The target is a bacterial lactoylglutathione lyase-like lyase. Its site combines hydrophobic and charged residues on β-strands with neighbouring loops and the C-terminal tail.

Target sequence: MEIKKILTRLYVNDINTAIEFYKKLLNQDCDLRFKYTEMNLELAQIGNILILGGNHEALKPFKDTKATFLVDSVIEFREFLLKNDAVIVRDLKKVPTGMNLTVKHLDGTIVEYVEHKNINS

Starting binder, a nanobody: QVQLQESGGGSVQAGGSLRLSCVASGSTSGIFSMDWYRQAPGKQRELVAGIIYNGDTDYGDFVKGRFTISRDNAKNTVYLQMDSLKPEDTAVYYCAANGFPIEGLDYQYWGHGTQVTVSS

Folding the sequences together gives this model.
Amino acid sequence: MEIKKILTRLYVNDINTAIEFYKKLLNQDCDLRFKYTEMNLELAQIGNILILGGNHEALKPFKDTKATFLVDSVIEFREFLLKNDAVIVRDLKKVPTGMNLTVKHLDGTIVEYVEHKNINS
Amino acid sequence: QVQLQESGGGSVQAGGSLRLSCVASGSTSGIFSMDWYRQAPGKQRELVAGIIYNGDTDYGDFVKGRFTISRDNAKNTVYLQMDSLKPEDTAVYYCAANGFPIEGLDYQYWGHGTQVTVSS
């Protein structure tokens, strides 16, 4: 069981202002920016900060999730989490890029666990 | 939204080299990673190589240092340099582009594939 990366999710109404602020705060460029026009949503990544920008309605489906944990095995993390009082929000789902799982930790924090395809096997 | 076009396939004798290209167009600024897959007749599609937005790369075990993936961000193009080709490398090679890795945003796009044939 290994956490490879933690992405902290930030939800904002004005993504341009947020990007400029976090670029200065982190002294890093915006590495990735993408617009989901049909959803009225924008996404930007600066280091380990993931910014989702949109109005209240656009953010509503995502807003309860606080972080994304990139892991080596969602199946192993699922077993561990259930033994440690986590509640499944969305169970294991195979997606084009790997496998996802969303849980509520014992403290109420909602986290999405993501396993990417591993080409070292 | 994202269109992928492979090129550079063809026929080569064993021990030869080929360079595949994949050009991405459309909403390319949001591509998190790009991959090469291959599928030989009667076999399952298998991952050959991948490159993520920061330039980090990974390879399938069968590659054994013979193939190199690279990216030219200015041209929105990913390359697969294939050296020391063997007849068992004969397959259709597919480019794939992946969106950001969270539920709801983790789409995947595929090219049409390019045939690689290695003669003994």

Numbering runs sequentially along each chain, not by an antibody scheme. Every structure and effect on binding reported here comes from computation, not experiment.

## Mutant 1: F100Y+Y107L

In the binder's CDR3, F100 rests against target L7, L32, L43, Q45 and L50, and Y107 against target F34 and Y36. The thing to know about F100Y+Y107L is that it strengthens the predicted interaction, so it becomes the working design. Y100 contacts target L32, F34 and L43 and adds a backbone hydrogen bond to Y36, which L107 also touches. That bond may help, though neither mutation is tested alone.

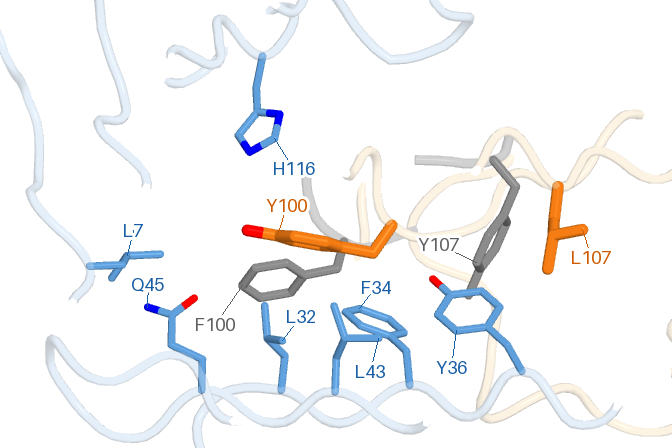
F100Y+Y107L near target L32, F34, Y36 and L43, with old side chains gray, new ones orange and target residues blue. These views use one predicted model apiece and draw its polar contacts as dashes; the description keeps to bonds found in a majority of the models.

## Mutant 2: S33T+Y53M

S33 in CDR1 grazes target T97, while Y53 in CDR2 leans on target L32. The model suggests that S33T+Y53M lowers affinity, and the pair is dropped. T33 settles against target T97, but M53 hardly reaches target L32. Losing the aromatic contact probably outweighs the gain.

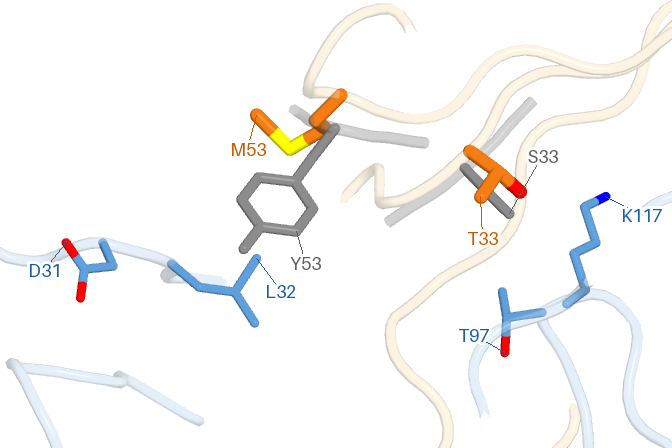
S33T+Y53M beside target D31, L32 and T97.

## Mutant 3: D56R+Q108R

D56 in CDR2 skims target N118 and N120, and Q108 in CDR3 contacts target P96. On this prediction, D56R+Q108R would make binding stronger, and both are kept. R56 lies against target N120 and hydrogen-bonds to its backbone, while R108 stays on target P96. Arginine's reach may suit the tail, but either mutation could be responsible.

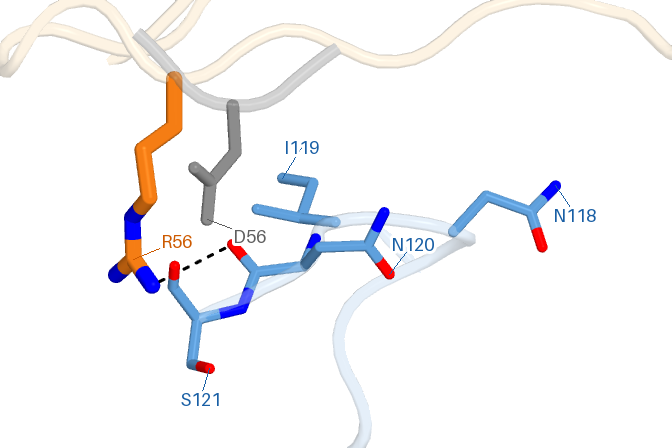
D56R beside the target's tail, N118 to S121.

## Mutant 4: N98I+D106Y

In CDR3, N98 touches target P96 and D106 forms a salt bridge with target K93. N98I+D106Y makes for a better predicted binder and joins the working design. The salt bridge goes, but I98 covers target P96 and T97, and Y106 covers V95 and P96, suggesting that this loop favors nonpolar surface. The pose also shifts, pairing the backbones of binder S29 and G30 with that of target R33.

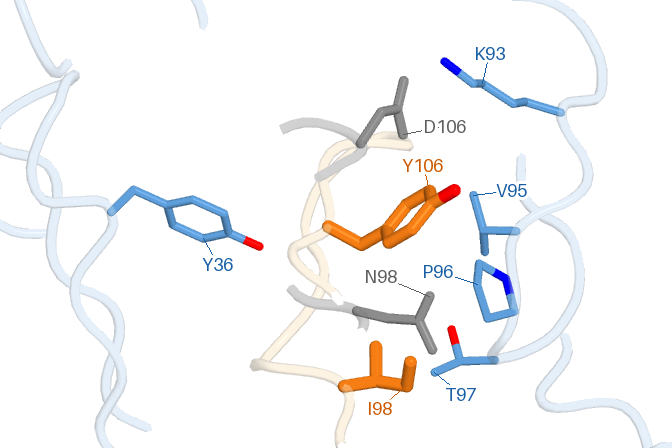
N98I+D106Y near target K93, V95, P96 and T97.

## Mutant 5: I98N+L107E

Binder I98 sits on target P96 and T97, and L107 on target F34 and Y36. The main point about I98N+L107E is that it greatly weakens the modelled interaction, so it is discarded. The pose shifts and N98 lacks the contact with target T97. E107 hydrogen-bonds to the target backbone from T37 to M39 but lies near the negative charge of E38. Repulsion and lost hydrophobic contact may both contribute.

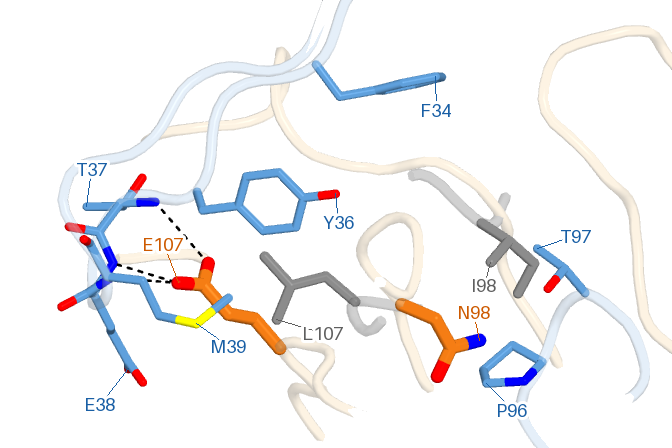
I98N+L107E near target F34, Y36, E38, P96 and T97.

## Mutant 6: G50V+L105T

G50 in CDR2 only brushes target I119, while L105 in CDR3 lies against target Y36 and M39. The model puts affinity lower after G50V+L105T, and neither is kept. V50 reaches target I119, and T105 preserves a backbone hydrogen bond to target Y36 but loses M39. Threonine may be too short and polar here.

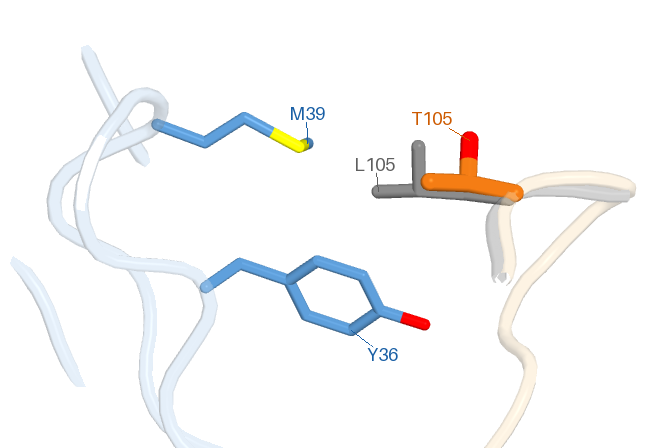
L105T beside target Y36 and M39.

## Mutant 7: F32L

F32 in CDR1 spans target L32, T97 and H116. By this prediction, F32L would make binding much weaker, so phenylalanine stays. Of those partners the leucine retains only T97, and binder S29 and Y53 lose hydrogen bonds too. The ring probably bridges a gap that leucine cannot, steadying its neighbours.

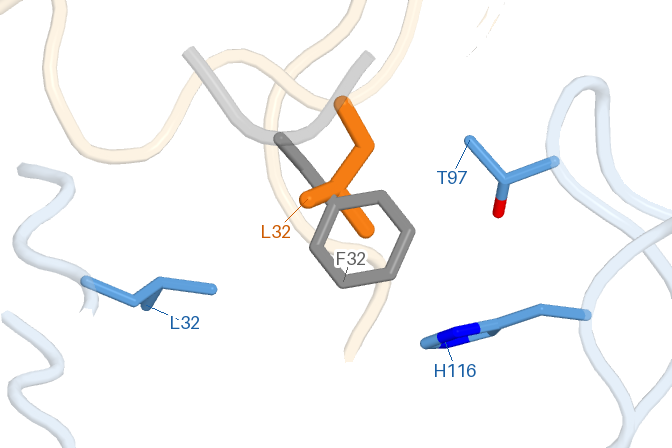
Binder F32L among target L32, T97 and H116.

## Mutant 8: I102V+R108F

In CDR3, I102 nestles against target L43 and F62, and R108 against target P96. I102V+R108F makes for a far worse binder in the model and is set aside. No reliable bound structure emerges, so contacts cannot explain the loss.

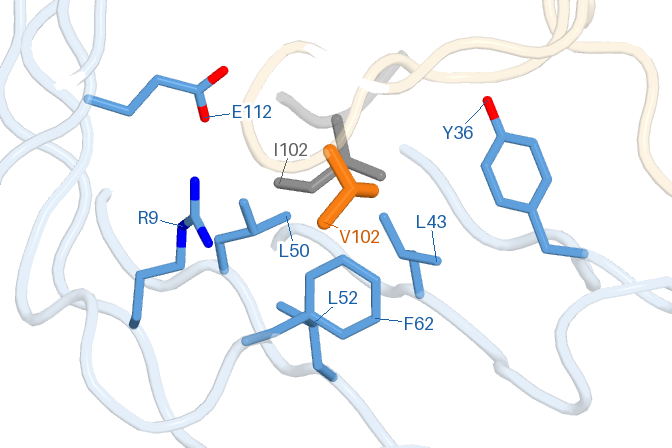
I102V near target Y36, L43 and F62.

## Mutant 9: I98V

Binder I98 lies over target P96 and T97. What matters about I98V is that it leaves the predicted interaction about the same, and the working design retains isoleucine. Valine touches the same residues, so the extra carbon seems dispensable.

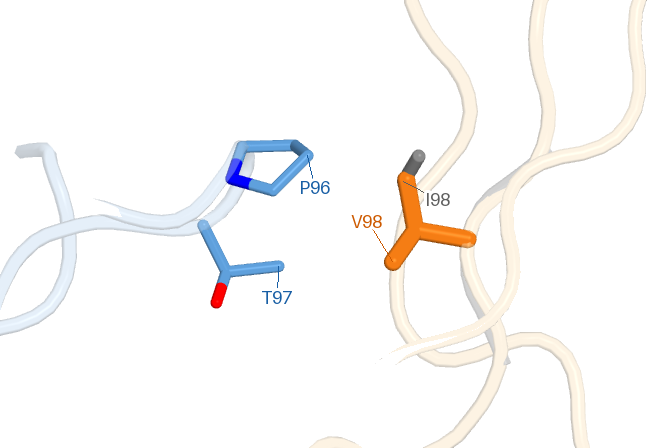
I98V beside target P96 and T97.

## Mutant 10: I52F

I52 in CDR2 makes only glancing contact with target H116. The model suggests that I52F leaves affinity higher than before, and it is carried forward. F52 meets target T97, H116, K117 and N118. The larger ring likely fills space between the loop and the start of the tail.

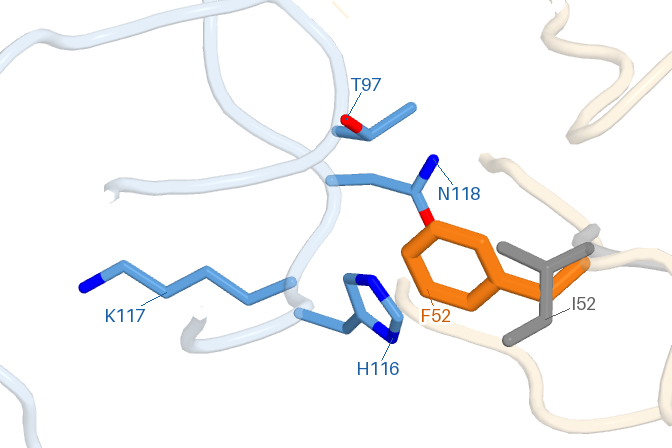
I52F among target T97, H116, K117 and N118.

## Mutant 11: I51V+Y100W

I51 in CDR2 grazes target N118. Binder Y100 sits among target L32, F34, L43 and L50 and hydrogen-bonds to Q45. As predicted here, I51V+Y100W would make binding weaker, and it is dropped. V51 has no lasting contact, while W100 gains target H116 but loses L43, Q45 and L50. Tryptophan may be too bulky to sit where tyrosine does.

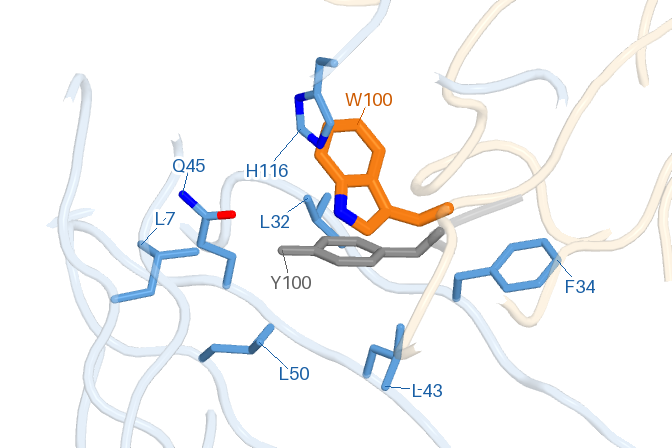
Y100W near target L32, F34, L43, Q45 and H116.

## Mutant 12: F52N+Y109V

Binder F52 lies against target T97 and H116 to N118, and Y109 in CDR3 touches target F34. Against the target, F52N+Y109V makes for a far worse predicted binder, so both rings stay. Neither replacement holds a steady contact, probably because both are too small to reach.

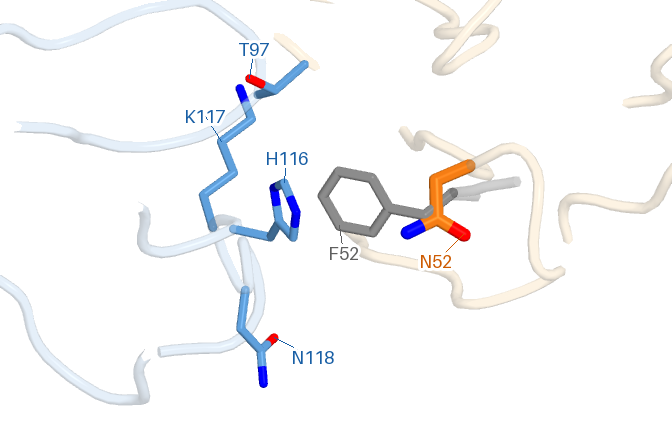
F52N near target T97, H116, K117 and N118.

## Mutant 13: I102W+G104W

In CDR3, I102 contacts target Y36, L43 and F62, and the backbone of G104 hydrogen-bonds to target N100. The thing to note about I102W+G104W is that it sharply weakens the computed interaction, and it is not kept. The model cannot place this binder reliably. Crowding by the tryptophans is plausible, but there are no contacts to confirm it.

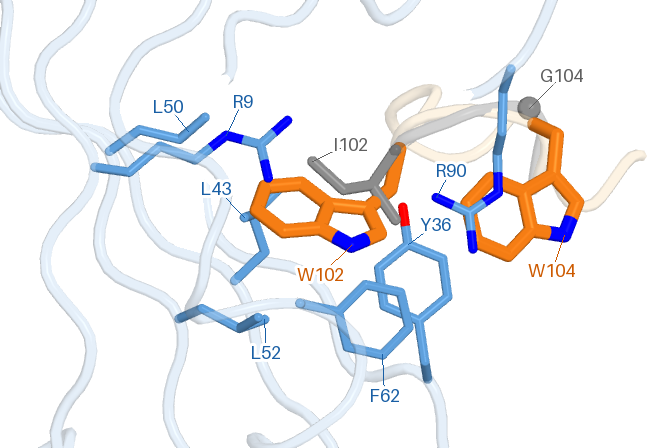
I102W+G104W near target Y36, L43, F62 and R90.

## Mutant 14: G99I+E103D

In CDR3, G99 skims target F34, while E103 forms a salt bridge with target R9 and a hydrogen bond with T65. Modelled affinity ends up much lower with G99I+E103D, which is discarded. I99 presses on target F34, and D103 keeps the salt bridge but loses target T65. Binder F32 and F52 also lose contacts. Shorter reach at 103, added bulk at 99, or both may be responsible.

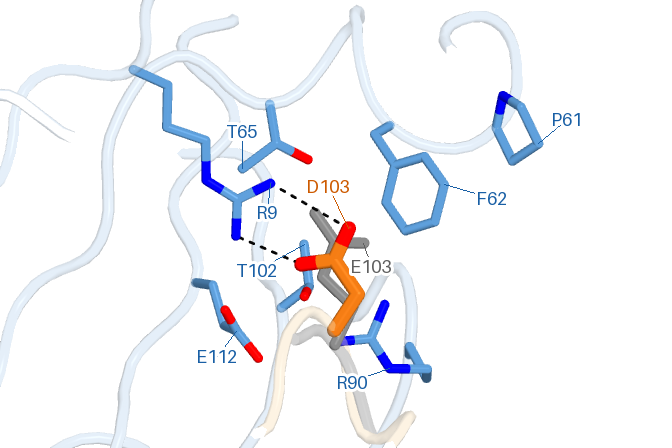
E103D among target R9, F62, T65, R90 and E112.

## Mutant 15: I51L+R108H

Binder I51 scarcely meets target N118, while R108 rests on target P96 and hydrogen-bonds to S121. On this prediction, I51L+R108H would make binding far weaker, so the working design stands. With no dependable model of the complex, the cause is unclear.

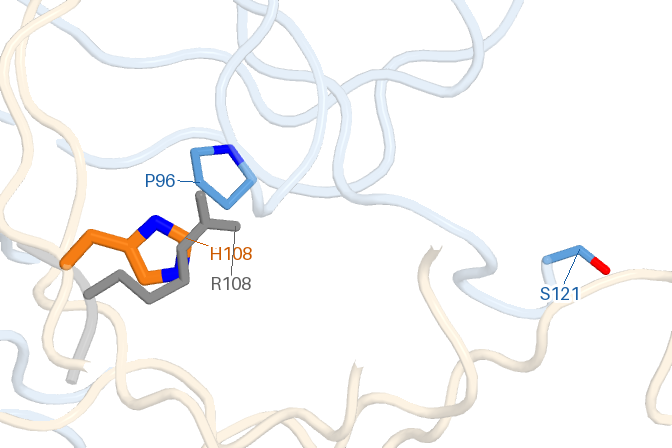
R108H beside target P96 and S121.

## The resulting design

The best design is mutant 10, which carries I52F+D56R+N98I+F100Y+D106Y+Y107L+Q108R. It is predicted to bind far better than the start, with a confidently modelled interface.

Final sequence: QVQLQESGGGSVQAGGSLRLSCVASGSTSGIFSMDWYRQAPGKQRELVAGIFYNGRTDYGDFVKGRFTISRDNAKNTVYLQMDSLKPEDTAVYYCAAIGYPIEGLYLRYWGHGTQVTVSS

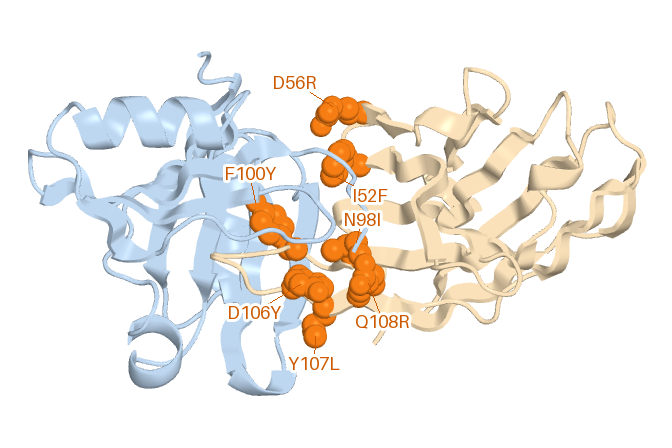
The final complex, with the target pale blue, the binder pale orange and side chains that differ from the start as orange spheres.

## What this target wants

The predictions favor phenylalanine at binder positions 32 and 52, against target T97 and H116, and single mutations support both. At binder 98, either isoleucine or valine suits target P96 and T97.

The remaining preferences come from paired mutations and are less certain. In CDR3, they favor tyrosine at 100 on the hydrophobic strands, isoleucine at 102 against target L43 and F62, leucines at 105 and 107 around target Y36, and tyrosines at 106 and 109 against target P96 and F34 respectively. Glutamate at binder 103 reaches target R9 and T65, and arginines at binder 56 and 108 reach the target's C-terminal stretch.

The predictions argue against shrinking the binder's rings at 32 and 52, removing the one at 53, placing an acid near target E38, or adding bulk at binder 99, 100, 102 and 104. Larger side chains appear useful only where there is room, and new contacts often fail to repay the ones they displace.